# Shaping a minibinder against ORF084 of Staphylococcus phage Twort

An asparagine stands among the leucines and isoleucines on one helical face of ORF084, placing a polar amide in otherwise oily surroundings. This protein, from Staphylococcus phage Twort, is the target of a 92-residue minibinder.

Target sequence: MSKLDLLKDIDIVEYLEERDVVEGVVGKHNVTVRKVLDSEYVITVEGVKYEKVEGFDLLVELYQIKYFTKEDMNKKLEKISSDIQKVKLEKELREELNSLLKGIEENLVHIKALLLTSEEQGYTQNLFKLNTGYESIKIMNDIIKFIKHK

Starting binder sequence: LSYIEKLLLLKQKERTIIAKEKHEEELEEAKKRLKGSKDDSRAKFLREIIDVVEKHISFLDKFLKILDKLEDEEFDDFEDEDEDERRRRRRR

Backbone model:
């Protein structure tokens, strides 16, 4: 039957007010969230401890887990590249953002290679959470959104 | 800048700092594992992870510079109000 989607099917912070733990899915991953204090949670992804987070940051981390897929990254990178060309920017800032985007894209190639190596050798996933390209993509998109609405 | 734009900049800067601190902790853990590694294949893998994480942290630093520039433009206009908030007892 259907698995509980922790982001769509419940308000997870409210759900954990009277419960200590919830299991379900976030995107393609089996995820367990355990409340350790009233505002502190431990997230486990596919059986591997991910991190301890406070209150509002729980949702941020769950959305990061949801969106880190290869196809999503490529679409977001293409949109960001297009937005940098279209948004009214000073030349120097546009060059800086394009240089950053190129660096991020190159680093994502390395992240992909490390994910493949990790799967083949059975290393834990906790080290790979360090290099999610989603953080860089989200931050750049938020900066572009701010500049567009300035 | 509008009040909402100021809050968005500060929130984005705060989130970027938190992300950087998280990755710095992960970098230190990877370096500790490398130091204790006895296996050449695992050591090579850990060096690649360290390289990728260091580059990611450098991107976060560059983002912080951009955010600071935008924030400084705002703070130059409202420096006096920030001084009142800073005199509150918070940390020493």
């Amino acid at each position: 039957m259907s698995k509980l989607d922790l982001l769509k099917d419940i308000d997870i912070v409210e759900y954990l007010e009277e419960r200590d733990v919830v299991e379900g899915v976030v995107g393609k991953h089996n995820v367990t969230v355990r409340k350790v204090l009233d505002s502190e949670y431990v997230i486990t992804v596919e059986g591997v401890k991910y991190e301890k987070v406070e209150g509002f940051d729980l949702l941020v981390e769950l959305y990061q887990i949801k969106y880190f897929t290869k196809e999503d990254m490529n679409k977001k990178l293409e949109k960001i590249s297009s937005d940098i060309q279209k948004v009214k920017l000073e030349k120097e800032l546009r060059e800086e953002l394009n240089s950053l985007l190129k660096g991020i894209e190159e680093n994502l190639v390395h992240i992909k290679a490390l994910l493949l190596t990790s799967e083949e050798q059975g290393y834990t996933q906790n080290l790979f959470k360090l290099n999610t390209g989603y953080e860089s993509i989200k931050i750049m998109n938020d900066i572009i959104k701010f500049i567009k609405h300035k | 800048l509008s009040y909402i734009e100021k809050l968005l900049l500060l929130k984005q800067k705060e989130r970027t700092i938190i992300a950087k601190e998280k990755h710095e902790e992960e970098l230190e853990e990877a370096k500790k594992r490398l130091k204790g590694s006895k296996d050449d294949s695992r050591a090579k893998f850990l060096r690649e992870i360290i390289d990728v994480v260091e580059k990611h942290i450098s991107f976060l630093d560059k983002f912080l510079k951009i955010l600071d520039k935008l924030e400084d433009e705002e703070f130059d206009d409202f420096e006096d109000e920030d001084e009142d908030e800073r005199r509150r007892r918070r940390r020493r």

The asparagine is the target's Asn107. The binder lays its second helix across it, while its first helix reaches the target's Ile139 and Phe146. Each round makes one or more replacements in the binder and is compared with the best design so far. All structures and binding effects described here are computed, and none is measured.

## 1. Phe59 to Lys

The binder's Phe59, on the second helix, rests against the target's Leu100, Gly103, Ile104 and Asn107. Its replacement by Lys is strongly disfavored by the calculation, which finds no reliable bound arrangement. Glycine leaves room on a helix surface for a flat ring, and a flexible, charged chain is probably a poor substitute.

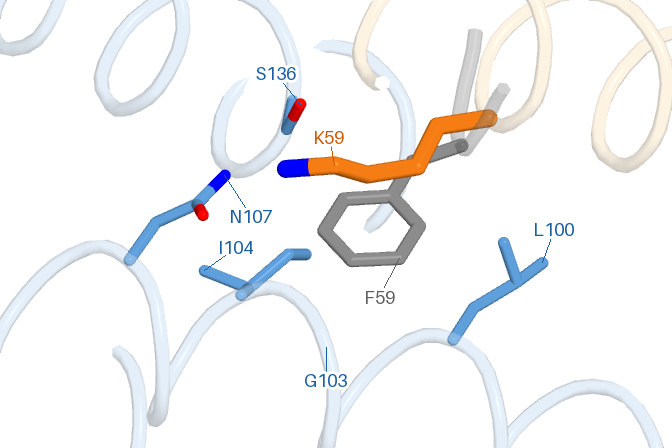
Phe59 to Lys near Leu100, Gly103, Ile104 and Asn107, with the old side chain gray, the new one orange and target residues blue. Each close-up shows one of several predicted models, with close polar atoms joined by dashes; the description keeps to bonds found in a majority of the models.

## 2. Ser41 to Gly and Val52 to Ala

Both replacements fall on the second helix. Ser41 grazes the target's Gln121 and Tyr123, while Val52 contacts His110, Ile111 and Leu114 and makes a backbone hydrogen bond to Asn107. The prediction is essentially unchanged, and the starting design stays. Gly41 has no lasting contact, and Ala52 keeps only the hydrogen bond, which suggests that valine's packing is dispensable here.

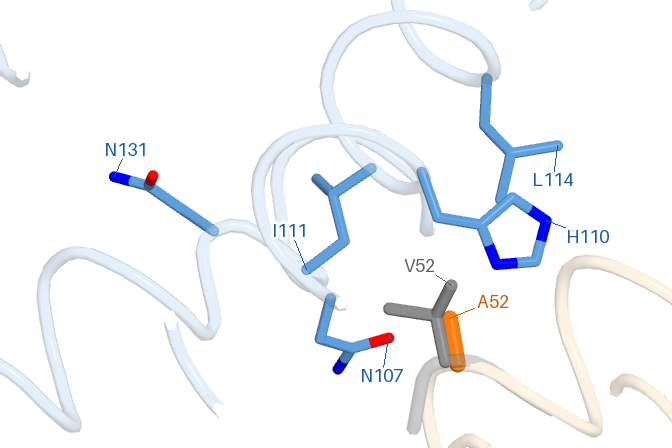
Val52 to Ala beside the target's Asn107, His110, Ile111 and Leu114.

## 3. Leu1 to Tyr and Phe63 to Tyr

Leu1, at the binder's tip, brushes the target's Phe146 and Lys150. Phe63, on the second helix, sits among the target's Leu100, Ile104, Ser136, Ile139, Met140 and Ile143. The pair comes out far behind in the prediction, with no trustworthy placement. A hydroxyl entering that largely nonpolar pocket is the likelier cause, although this round cannot separate the replacements.

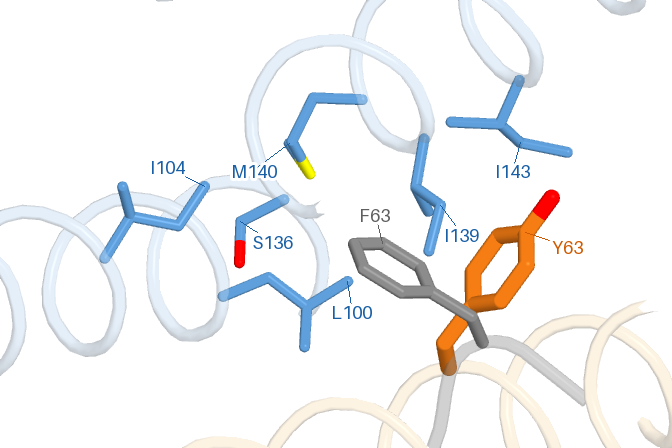
Phe63 to Tyr among the target's Leu100, Ile104, Ile139, Met140 and Ile143.

## 4. Ile66 to Val

One helical turn beyond Phe63, the binder's Ile66 leans on the target's Ile143. Shortening it to Val gives a much poorer predicted binder that cannot be positioned with confidence. The missing methyl group may loosen the hydrophobic packing, though that hardly explains so large an effect.

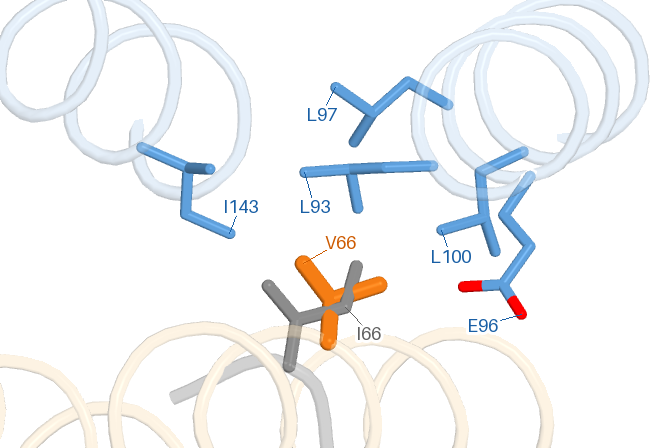
Ile66 to Val near the target's Leu93, Leu97, Leu100 and Ile143.

## 5. Phe63 to Arg

Arg replaces the binder's Phe63 in the pocket between the target's Leu100 and Ile104 on one side and Ile139, Met140 and Ile143 on the other. This is predicted to destabilize the complex severely, and no convincing binding mode emerges. Burying a charged guanidinium group among these side chains would probably be costly.

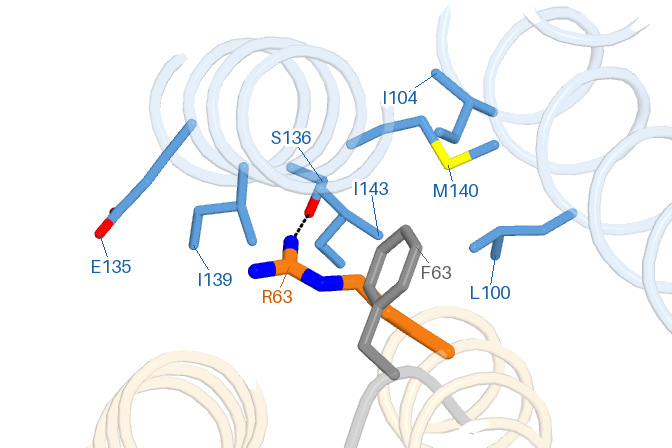
Phe63 to Arg with the target's Leu100, Ile104, Ile139, Met140 and Ile143.

## 6. Glu48 to Val

The binder's Glu48, on the second helix, lies against the target's Leu114. The calculation heavily disfavors Val and leaves the binder's position uncertain. The original contact does not explain this, since valine ought to suit a leucine neighbor. Its shorter reach, lack of charge or weaker helix preference could each contribute.

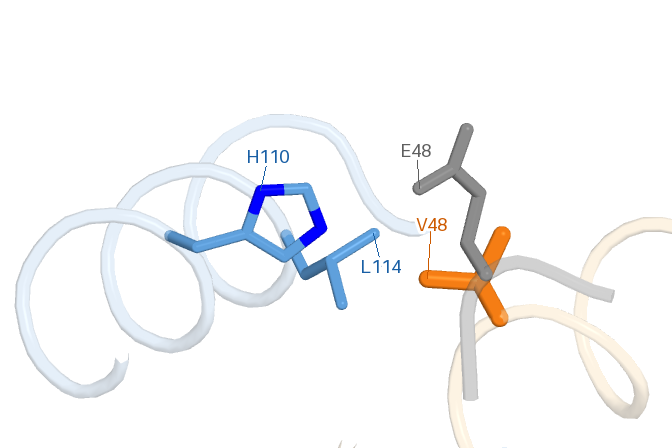
Glu48 to Val beside the target's His110 and Leu114.

## 7. Ser41 to Gly and Phe63 to Gln

This round changes Ser41, at the fringe near the target's Gln121 and Tyr123, together with Phe63, in the pocket by Ile104 and Met140. The variant is a far poorer predicted binder, without a dependable docked structure. Gly41 was tolerated alongside Ala52, so suspicion falls on Gln63, whose amide would find few partners in the pocket, though it is not tested alone.

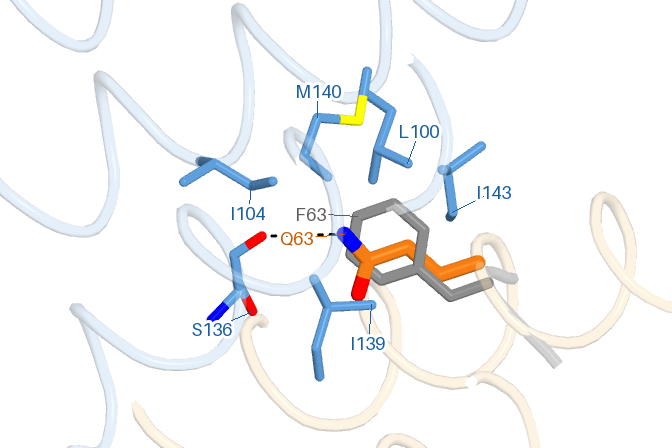
Phe63 to Gln among the target's Leu100, Ile104, Ser136, Met140 and Ile143.

## 8. Phe45 to Trp

Early in the second helix, the binder's Phe45 covers the target's Leu114, Thr117, Ser118 and Tyr123. With Trp in its place, the design comes out ahead in the prediction and becomes the best design so far. Trp45 packs against Ser118 and hydrogen-bonds to the backbone of Leu114, while the binder's His23 gains contact with the target's Thr132. The indole probably suits this partly polar patch because it adds a hydrogen-bond donor to an aromatic surface.

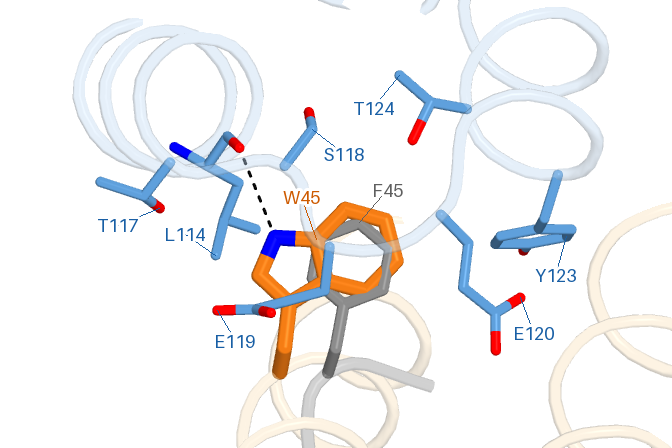
Phe45 to Trp near the target's Leu114, Thr117, Ser118 and Tyr123.

## 9. Phe59 to Tyr

In the design carrying Trp45, Tyr replaces Phe59 over the target's Leu100, Gly103, Ile104 and Asn107. The calculation rates the two about equally, so Phe stays. Tyr59 keeps these contacts and hydrogen-bonds to the Gly103 backbone, and the binder's Arg15 forms a salt bridge with the target's Glu135. Set beside the lysine result, this suggests that the ring matters and the hydroxyl adds little.

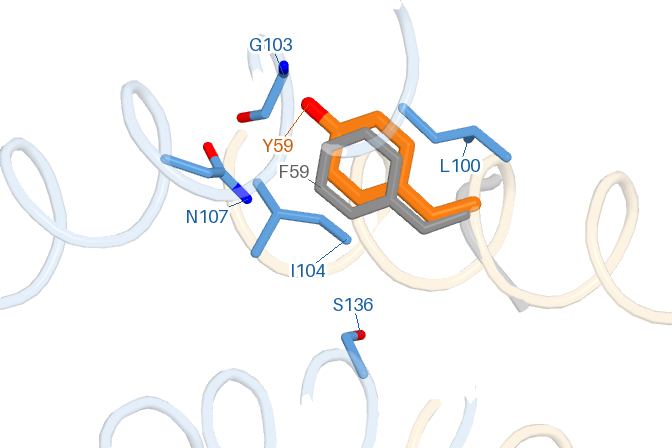
Phe59 to Tyr against the target's Leu100, Gly103, Ile104 and Asn107.

## 10. Val52 to Glu

The binder's Val52 touches the target's His110 and Ile111 and makes its backbone hydrogen bond to Asn107. Glu here is predicted to destabilize the complex greatly, leaving no credible bound structure. Since Ala was tolerated, lost packing is an unlikely reason. More probably, a longer, charged side chain cannot be accommodated so near Ile111.

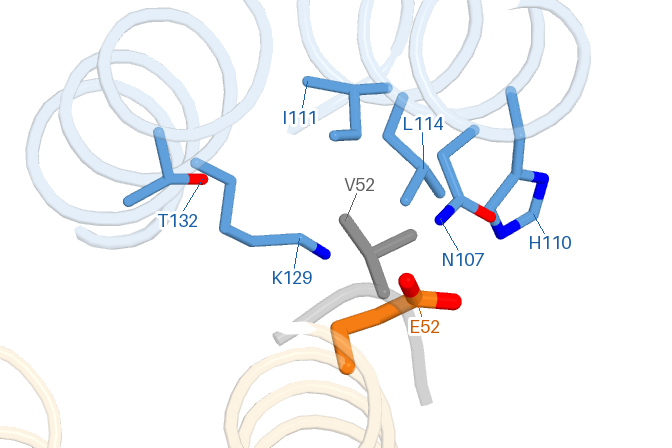
Val52 to Glu near the target's Asn107, His110, Ile111 and Leu114.

## 11. Glu48 to Trp

The binder's Glu48 now hydrogen-bonds to the target's His110 as well as touching Leu114. Its replacement by Trp falls far behind in the prediction. Trp48 spreads over Ala113, Leu114 and Thr117, but the hydrogen bond disappears, as does the contact between the binder's Val52 and His110. With Val also disfavored, the position appears to prefer a polar partner for the histidine over added nonpolar surface.

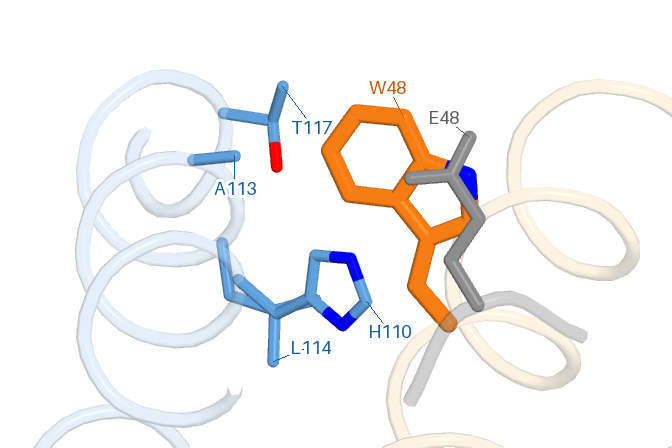
Glu48 to Trp beside the target's His110, Ala113, Leu114 and Thr117.

## 12. Leu8 to Phe and Leu9 to Phe

These neighbors on the binder's first helix both contact the target's Phe146. Together the replacements are disfavored by the calculation. Both rings still meet Phe146, and Phe8 also reaches Ile143. Elsewhere salt bridges form, but the binder's Gln12, Lys55 and His56 lose contact with the target's Asp142, Asn107 and Thr132, respectively. The added bulk may shift the binder, though neither ring can be singled out.

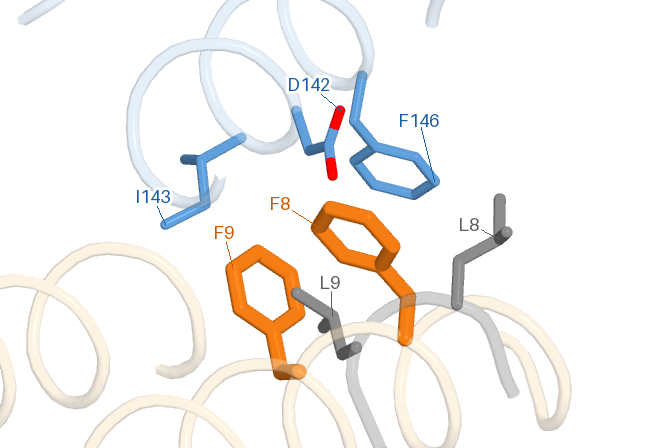
Leu8 to Phe and Leu9 to Phe near the target's Asp142, Ile143 and Phe146.

## 13. Ile66 to Val with Trp45 present

In the best design so far, Ile66 lies against the target's Leu93 and Glu96. Val again yields a poorer predicted binder, though the penalty is smaller than in round 4. Val66 contacts Leu93, Leu97 and Ile143, and the binder's Gln12 loses the target's Asp142. These contacts offer no clear explanation, but both rounds are consistent with the longer isoleucine filling the space better.

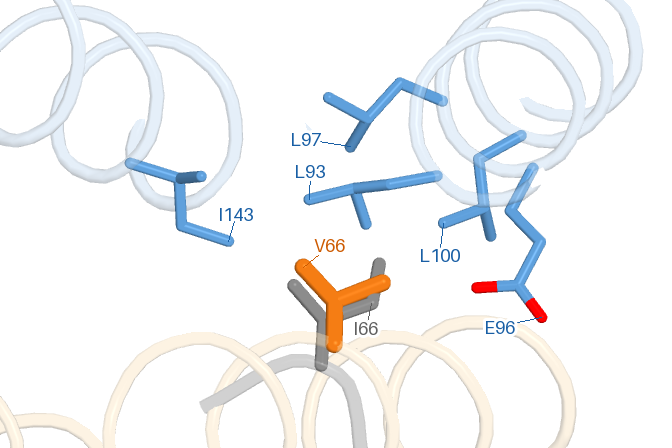
Ile66 to Val with the target's Leu93, Glu96, Leu97 and Ile143.

## 14. Lys22 to Phe

Lys22, on the first helix, initially paired with the target's Glu135 but now has no persistent partner. Changing it to Phe makes little predicted difference, and Lys is retained. The ring only skims the target's Phe128, probably too lightly to matter. The contact between the binder's Gln12 and the target's Asp142 vanishes here too, so its loss alone is unlikely to explain earlier penalties.

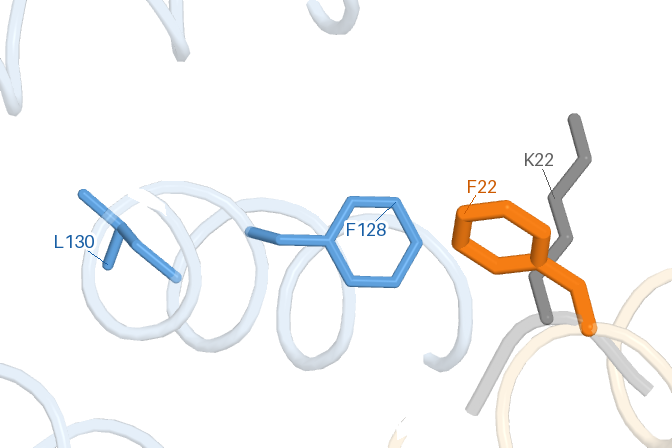
Lys22 to Phe near the target's Phe128 and Leu130.

## 15. Lys55 to His

The binder's Lys55, on the second helix, runs alongside the target's Asn107. With His there, the design is a much poorer predicted binder. His55 scarcely reaches Asn107, and among other losses the binder's Glu48 gives up its hydrogen bond to the target's His110. Lysine's long, flexible chain may follow this surface in a way that a short ring cannot.

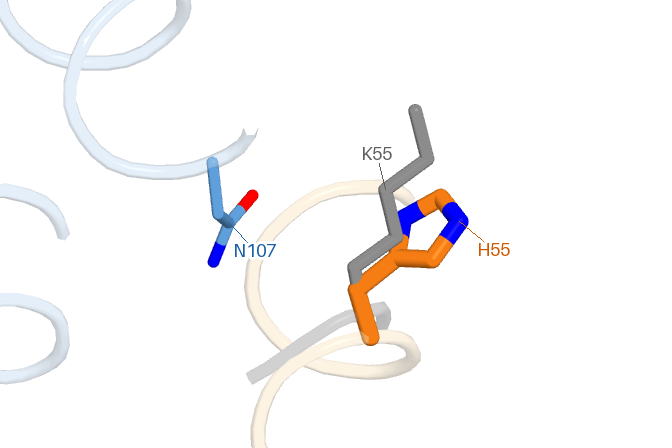
Lys55 to His beside the target's Asn107.

## 16. Phe63 to Tyr

Tyr now replaces the binder's Phe63 on its own, in the pocket lined by the target's Leu100, Ile104, Ser136, Ile139, Met140 and Ile143. The calculation strongly disfavors it and cannot settle on a bound structure. An added hydroxyl is therefore enough to upset the predicted complex. Together with the Arg and Gln variants, this points to a snug pocket that rejects polar groups.

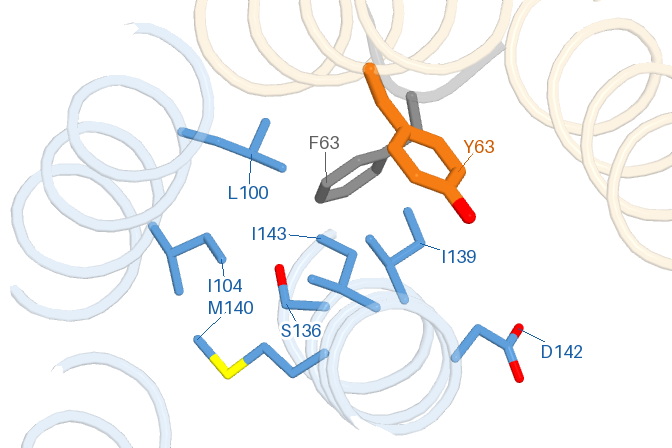
Phe63 to Tyr within reach of the target's Leu100, Ile104, Ile139, Met140 and Ile143.

## 17. Lys62 to Arg

Next to Phe63, the binder's Lys62 rests on the target's Leu100. Arg is predicted to stabilize the complex and joins Trp45 in the best design so far. Arg62 keeps the Leu100 contact while adding a salt bridge to Glu96 and a hydrogen bond to Ser99. The charge is unchanged, so the gain probably comes from the reach and multiple donors of the guanidinium group.

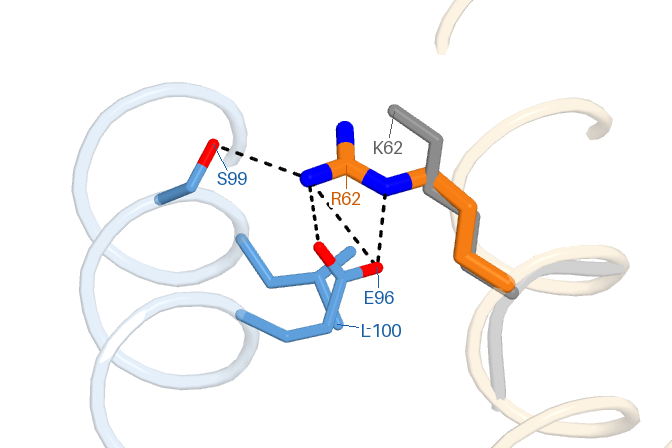
Lys62 to Arg beside the target's Glu96, Ser99 and Leu100.

## 18. Arg33 to Gln and His56 to Glu

Arg33, on the binder's first helix, has only glancing contact with the target's Tyr123. His56, on the second, hydrogen-bonds to the target's Glu135 and Ser136. The pair is favored by the calculation, and both replacements are kept. Gln33 lightly touches Asn126, while Glu56 hydrogen-bonds to Asn107 and Ser136, and Trp45 gains contact with the target's Thr117. A carboxylate linking two target helices is a plausible source of the gain, but neither replacement is tested separately.

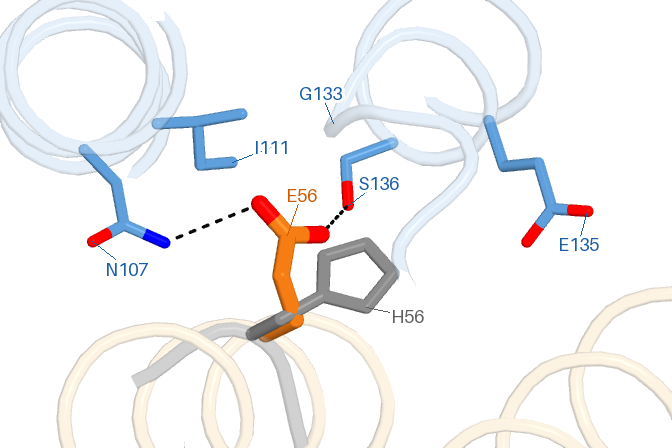
His56 to Glu near the target's Asn107, Glu135 and Ser136.

## The resulting design and what the target wants

The best design overall carries Gln33, Trp45, Glu56 and Arg62. It is a far better predicted binder than the starting design, and its interface is modelled with confidence.

Final binder sequence: LSYIEKLLLLKQKERTIIAKEKHEEELEEAKKQLKGSKDDSRAKWLREIIDVVEKEISFLDRFLKILDKLEDEEFDDFEDEDEDERRRRRRR

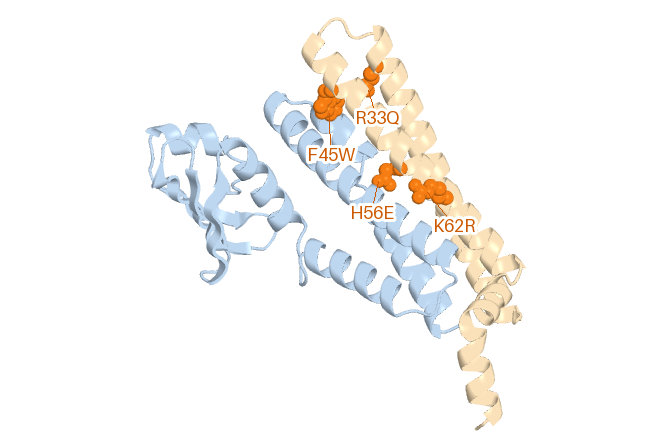
The whole final complex, with the target pale blue, the binder pale orange and side chains that differ from the start as orange spheres.

The predictions favor a hydrophobic core presented by the binder's second helix. Position 63 wants Phe in the pocket between the target's Ile104 and Met140, position 59 wants Phe or Tyr over Gly103, and position 66 prefers Ile to Val. Position 52 accepts a small nonpolar residue, either Val or Ala.

Around this core, the predictions favor side chains that both pack and meet a polar partner: Trp45 at the target's Leu114 backbone, Glu48 at His110, Lys55 along Asn107, and Arg62 at Glu96 and Ser99. Glu56 between Asn107 and Ser136 fits this pattern, although it is favored only in combination with Gln33.

The calculations argue against polar groups at binder position 63, Lys at 59, Glu at 52, hydrophobic replacements at 48, His at 55, and enlarging Leu8 and Leu9 together. Extra contact alone brings no assured predicted benefit, and the favored designs keep the nonpolar core intact while satisfying the target's donors and acceptors around it.